# Substitutions in a nanobody directed against a Planctomycetota nucleotidyltransferase family protein

The surface covered by the binder ran from a group of β-strands, bearing aromatic, aliphatic and acidic side chains, across a loop to neighboring helices. It belonged to a nucleotidyltransferase family protein from Planctomycetota, possibly a single domain of it. All structures and binding effects described here were computational predictions, not measurements.

Target sequence: MVTLNDVRSRRDKILEIAARHGASRVRIFGSVSRGTDTPSSDIDLLVYMAPDRSLLDRIALIRDLEDLLHSSVDVVNERALHPEIRDEVLAEAVEL

Starting nanobody (VHH) sequence: EVQLVESGGGLVQAGGSLRLSCVASGIPVSTMFAAWYRQPPGNERDWVATIMGDFIGYADSVKGRFTVSRDNAKNTLYLQMNSLEPEDTATYYCWDIKREIWGQGTLVTVSS

The predicted pose of the binder on its target:
Amino acid sequence: MVTLNDVRSRRDKILEIAARHGASRVRIFGSVSRGTDTPSSDIDLLVYMAPDRSLLDRIALIRDLEDLLHSSVDVVNERALHPEIRDEVLAEAVEL
Amino acid sequence: EVQLVESGGGLVQAGGSLRLSCVASGIPVSTMFAAWYRQPPGNERDWVATIMGDFIGYADSVKGRFTVSRDNAKNTLYLQMNSLEPEDTATYYCWDIKREIWGQGTLVTVSS
């Protein structure tokens, strides 16, 4: 089981890996951010992917984070969120 | 591999109702972050609704008429569309936000 505290204990390494793949503004979203996670929960991260980065960069980021955290990780690009709901979603997310 | 298949589209009279389905495979719908979009004939895709965990948001044009829901047992997302108007005529798409994958779409035609 991975908790918010577990993810935050790896903050510097997570941010380093994110920057390597062109991702910034890393936030934790979903059940881990609310403390409602289960052993089968994904770690959901919300990031800003640089415009010149592709789906392949996001996939590589996911794989590197799963290797680091030993848990299933999903990454949502902020730019995939519709503008009308983006601020509300970001307000629910917890900054790493 | 994640796949999304929409269904439930068709021809309906103004004022009527339809329920669209988006059957997910490869992931549990309970963990899915999803959106519904629609593309009116000759126009761009327009956002309709988003469901992400407990967050649900709707476009102003459909608020109060459309409802998104999940059926975990059938691994399906639904878009319940009530009080349909001719302006709702479009191809409706399910979108997986995490994986950035579209379904193939289902056509809804609302006649006056």

Residues were numbered sequentially along each chain, without an antibody numbering scheme. In the starting model, binder Phe33 (CDR1) and Lys98 (CDR3) lay over the target's strands, while framework Trp47 and CDR2 residues Thr50, Met52 and Phe55 covered the loop and helix around target Ile85. Each candidate was built from and compared with the best design so far, termed the template.

## Gly57Ser + Arg99Asn

For the binder carrying Gly57Ser + Arg99Asn, association was predicted to be disfavored relative to the template. In CDR2, Ser57 only grazed target Ile85, as glycine had. In CDR3, Asn99 stayed marginally near target Arg58 and brushed target Leu55, which binder Glu100 now contacted. These small changes did not explain the decline, and neither substitution could be singled out.

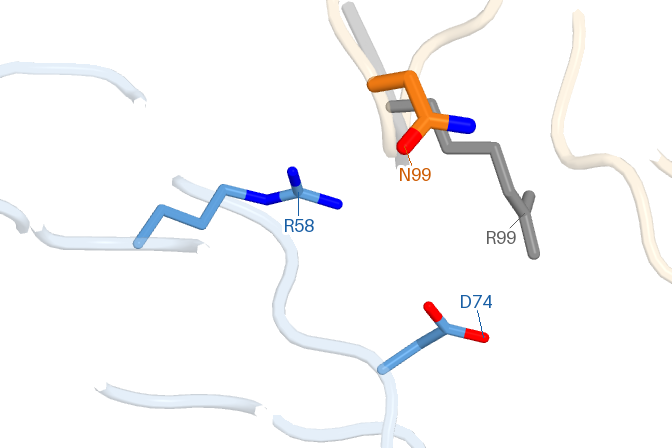
Arg99Asn near target Arg58 and Asp74, with the old side chain gray, the new one orange and target residues blue, as in all close-ups. Dashes in these pictures mark polar contacts in a single prediction; only those that persist from model to model count as bonds in the text.

## Lys98Leu

When Lys98Leu was made, predicted binding stayed put, and the template was retained. Binder Lys98 had formed salt bridges with target Asp44 and Asp74 and rested against Asp74 and Val76. Leucine kept only the Asp74 packing and a backbone hydrogen bond to target Arg58, and binder Met52 lost target Val89. The salt bridges thus appeared dispensable, perhaps because their benefit was offset by the cost of desolvating the charges.

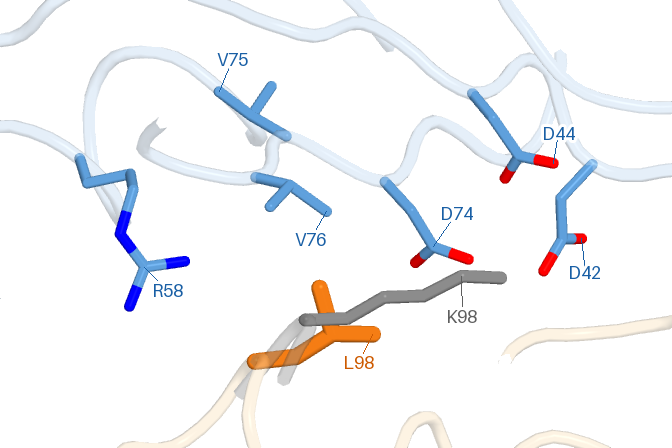
Lys98Leu beside target Asp44, Arg58, Asp74 and Val76.

## Lys98Asp

Judged against the template, the Lys98Asp variant's predicted hold was far looser. The binder could no longer be placed reliably on the target. A carboxylate here would have faced target Asp44 and Asp74, so repulsion was the likely reason that reversing the charge was tolerated less well than removing it.

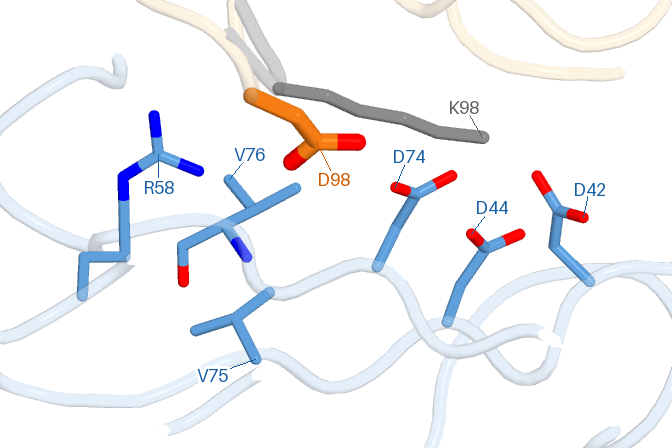
Lys98Asp laid onto the earlier design's pose, with target Asp44, Arg58 and Asp74.

## Thr31Ser + Phe33Trp

With Thr31Ser + Phe33Trp in CDR1, modelled association was favored over the template. Neither threonine nor serine at binder position 31 made a persistent contact. Trp33 kept phenylalanine's contacts with target Phe29, Asp44 and Val76 and also reached Leu46. Elsewhere, binder Tyr37 met target His82, and binder Asp54 formed a salt bridge with target Arg34. The larger indole plausibly covered the strands more fully, although the substitutions were not separated. This candidate became the template.

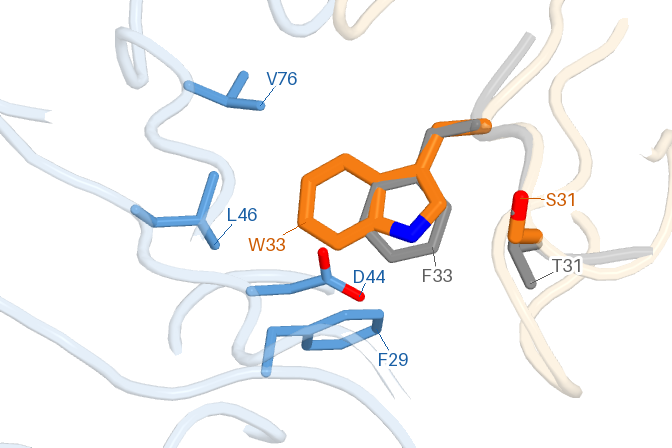
Phe33Trp and Thr31Ser, with target Phe29, Asp44, Leu46 and Val76.

## Phe55His

On introducing Phe55His, computed binding fell sharply. Binder Phe55 had lain against target Ile85, Glu88 and Val89. Histidine kept Glu88 and gained packing and a hydrogen bond with target Glu92, but left Ile85 and Val89. The polar interaction seemed a poor exchange for covering these aliphatic side chains.

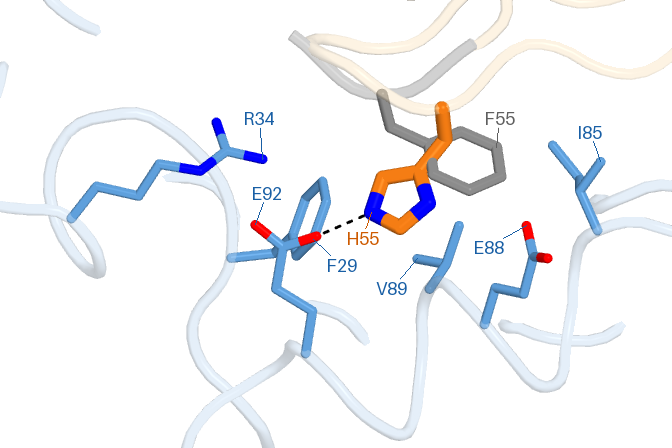
Phe55His among target Ile85, Glu88, Val89 and Glu92.

## Phe55Tyr

The Phe55Tyr variant was predicted to hold the target more loosely than the template. Tyrosine preserved the contacts with target Ile85, Glu88 and Val89 and added a hydrogen bond to Glu88. Lost packing therefore did not explain the result; partial burial of the hydroxyl may have cost more than its bond returned.

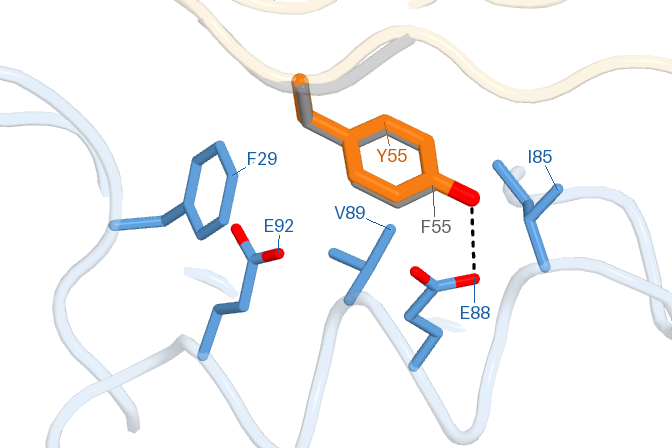
Phe55Tyr beside target Ile85, Glu88 and Val89.

## Phe55Pro

For the binder carrying Phe55Pro, predicted association was disfavored. Proline made no lasting contact, binder Met52 lost target Leu81, and the bridge from binder Asp54 to target Arg34 disappeared. In CDR3, Ile97 and Glu100 met target Ala80, and Arg99 paired with target Asp74. This suggested a shifted binder whose new contacts did not make up for the missing ring.

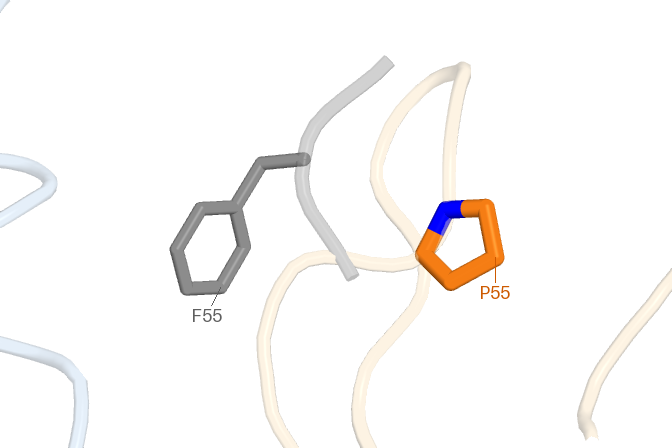
Phe55Pro, with the old binder laid onto the new pose and no target residue near enough to be drawn.

## Thr50Asp

With Thr50Asp, predicted binding dropped steeply. Binder Thr50 in CDR2 had rested against target Ile85, whereas the aspartate variant yielded no dependable model of the complex. Burying a charge against an aliphatic side chain was the probable penalty.

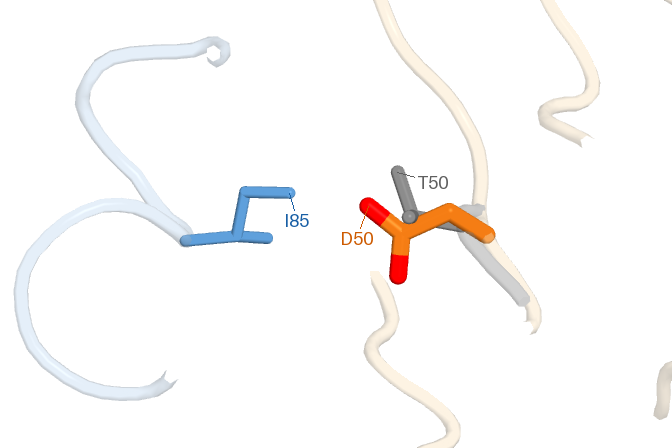
Thr50Asp next to target Ile85.

## Asp54Leu

Judged against the template, the Asp54Leu variant's modelled hold was neither firmer nor looser. At this CDR2 position, a salt bridge with target Arg34 gave way to packing against the same residue. Arginine offers a hydrocarbon stem as well as a charge, so either interaction may have served. The template kept Asp54.

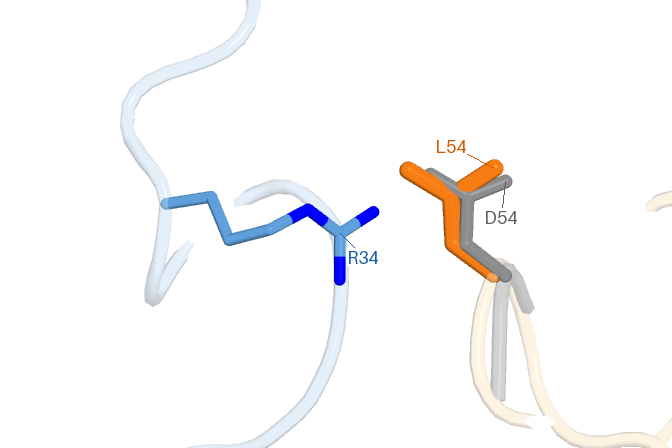
Asp54Leu next to target Arg34.

## Trp33Phe + Asp54Ser

For the binder carrying Trp33Phe + Asp54Ser, computed association was less favorable than for the template. Phe33 no longer reached target Leu46, and Ser54 only skimmed target Arg34 and Glu92, without a salt bridge. Binder Tyr37 lost target His82, while binder Phe55 gained target Glu92. The result was consistent with a preference for tryptophan at position 33, but Ser54 could also have contributed.

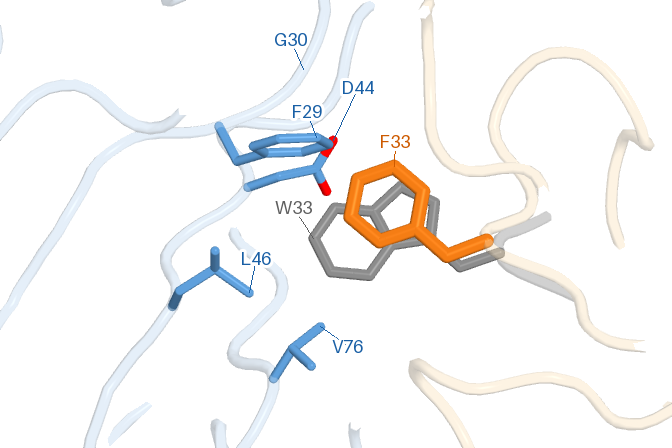
Trp33Phe over target Phe29, Asp44, Leu46 and Val76.

## Gly57Ala + Lys98Arg

When Gly57Ala + Lys98Arg was introduced, predicted binding declined greatly. No credible binding arrangement emerged, although both changes were chemically conservative. The bulkier guanidinium may have fitted poorly between target Asp44 and Asp74, or alanine may have disturbed CDR2 near target Ile85; the pair could not be disentangled.

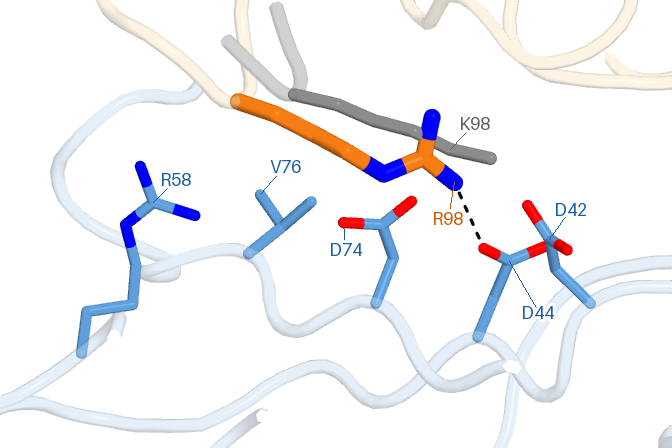
Lys98Arg near target Asp44, Arg58, Asp74 and Val76.

## Met52Phe

The Met52Phe variant's predicted hold was much looser than the template's. Binder Met52 had fitted among target Phe29, Leu81 and Val89, whereas phenylalanine retained only Val89. Binder Trp33 gained target Leu81 but lost Leu46. The rigid ring probably could not follow the recess and displaced the neighboring indole.

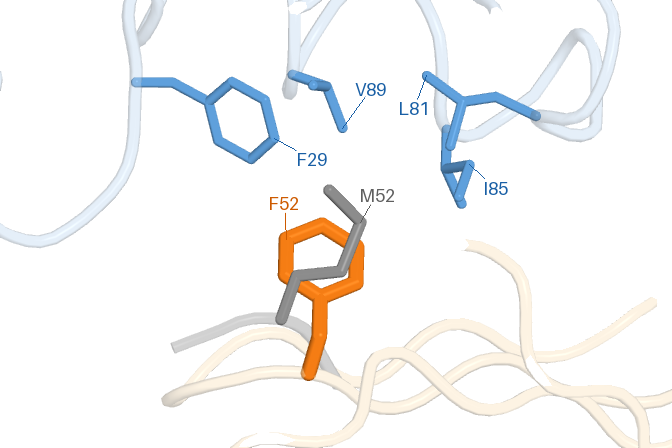
Met52Phe among target Phe29, Leu81, Ile85 and Val89.

## Met52Ile

With Met52Ile, modelled association was on par with the template, which was kept. Isoleucine retained only target Phe29, but binder Trp33 and Ile97 took up target Leu81, and Ile97 also met target Ala80. The bridge from binder Asp54 to target Arg34 was lost. Neighboring residues apparently compensated for a compact aliphatic side chain more readily than for a ring.

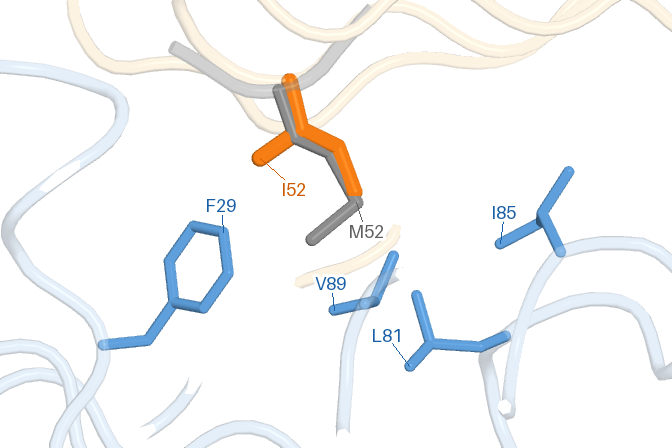
Met52Ile among target Phe29, Leu81, Ile85 and Val89.

## Gly57Arg

When Gly57Arg was made, predicted binding went up. Where binder Gly57 had scarcely reached target Ile85, arginine lay against it and formed a salt bridge with target Glu88. Binder Ile97 and Glu100 also gained target Ala80. A long aliphatic stem with a positive tip appeared well matched to a nonpolar residue bordered by an acid. Arg57 was carried forward in the new template.

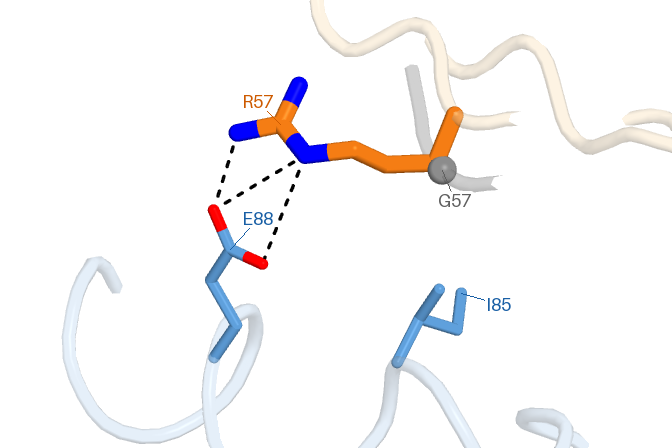
Gly57Arg beside target Ile85 and Glu88.

## Lys98His

Judged against the new template, the Lys98His variant's computed hold was looser. Histidine kept the backbone bond to target Arg58 and the packing with target Asp74 and Val76, but replaced the salt bridges with a hydrogen bond to target Asp44. Since leucine had been tolerated earlier, lost charge alone was an insufficient explanation. The imidazole may have incurred the cost of burying a polar group without full ionic compensation.

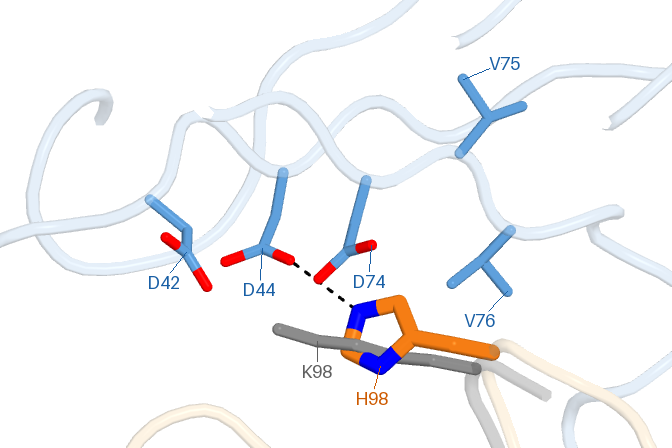
Lys98His beside target Asp44, Asp74 and Val76.

## Ser31Tyr

For the binder carrying Ser31Tyr, predicted association matched that of the template. Binder Ser31 lay at the fringe of target Asp42 in this template, and tyrosine found no stable partner. The position seemed peripheral, and serine was retained.

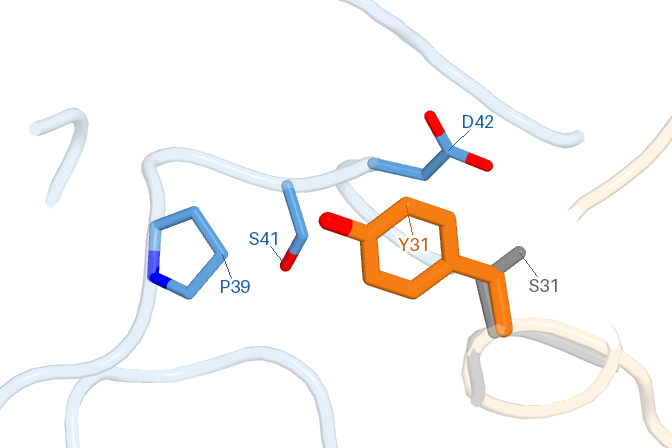
Ser31Tyr near target Pro39, Ser41 and Asp42.

## Arg57Tyr

On making Arg57Tyr, modelled binding went down. Tyrosine lay against target Ile85, Glu88 and Val89 but lacked the salt bridge to Glu88, and binder Phe55 lost its contacts with those same residues. The rings appeared to compete for one patch, whereas arginine had complemented Phe55.

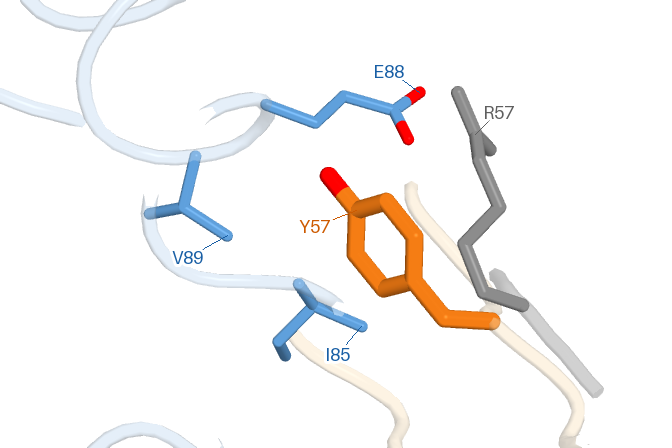
Arg57Tyr beside target Ile85, Glu88 and Val89.

## Phe55Ile

The Phe55Ile variant was expected to grip the target less firmly than the template. Here binder Phe55 touched target Phe29, Ile85, Glu88 and Val89, of which isoleucine kept only Glu88. Hydrophobicity alone seemed insufficient without the reach and flat face of the ring.

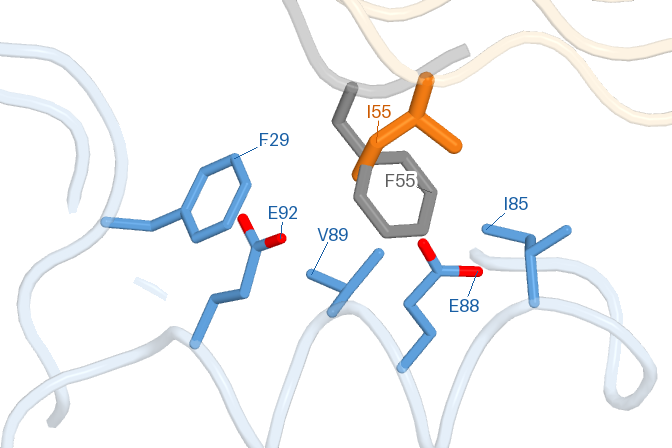
Phe55Ile among target Phe29, Ile85, Glu88 and Val89.

## Trp95Phe

For the binder carrying Trp95Phe, predicted association was favored over the template. Both rings at this CDR3 position made only glancing contact with target Ala80, so the contacts did not explain the gain. The smaller ring may have eased packing within the binder. The substitution was retained.

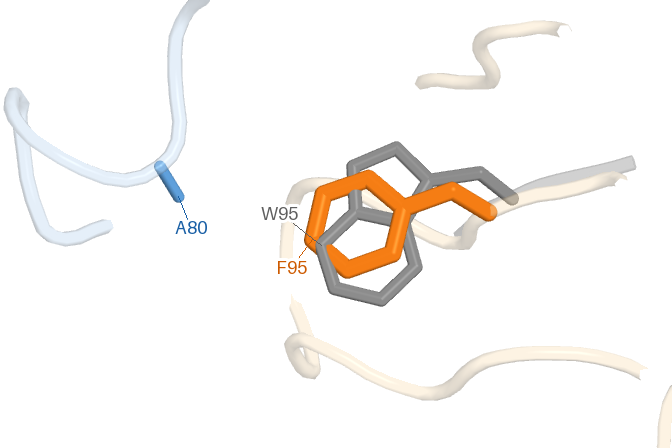
Trp95Phe near target Ala80.

## Final design and preferences of the target

The best design combined Thr31Ser + Phe33Trp + Gly57Arg + Trp95Phe. It was predicted to bind far better than the starting nanobody, with a confidently modelled interface.

Final sequence: EVQLVESGGGLVQAGGSLRLSCVASGIPVSSMWAAWYRQPPGNERDWVATIMGDFIRYADSVKGRFTVSRDNAKNTLYLQMNSLEPEDTATYYCFDIKREIWGQGTLVTVSS

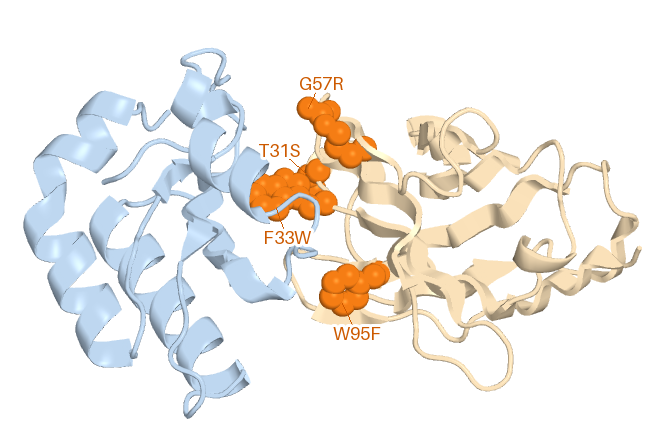
The final complex, with the target pale blue, the binder pale orange and side chains differing from the start as orange spheres.

On the strands, the predictions favored a large aromatic at binder position 33, where tryptophan spanned target Phe29, Asp44, Leu46 and Val76, although it was never tested alone. Binder Lys98 paired with target Asp44 and Asp74, with leucine a comparable alternative. In the final model, binder Arg99 also paired with target Asp74, while binder Ile97 and Glu100 rested against target Ala80.

Along the loop and helix, framework Tyr37 and Trp47 covered target His82, and Trp47 extended to target Glu84 and Ile85. Here the predictions favored an uncharged threonine at binder position 50, an aliphatic methionine or isoleucine at 52, and phenylalanine at 55 over target Ile85 and Val89. They favored arginine at 57 to reach target Glu88, and phenylalanine over tryptophan at 95. Binder positions 31 and 54 tolerated some variation.

The predictions argued against aspartate at binder positions 50 and 98, histidine at 98, phenylalanine at 52, a competing ring at 57, and polar or smaller replacements for Phe55. Overall, they favored well-fitted nonpolar coverage of the target, with positive charge beside its acidic residues, over hydrogen bonds gained at the expense of that coverage.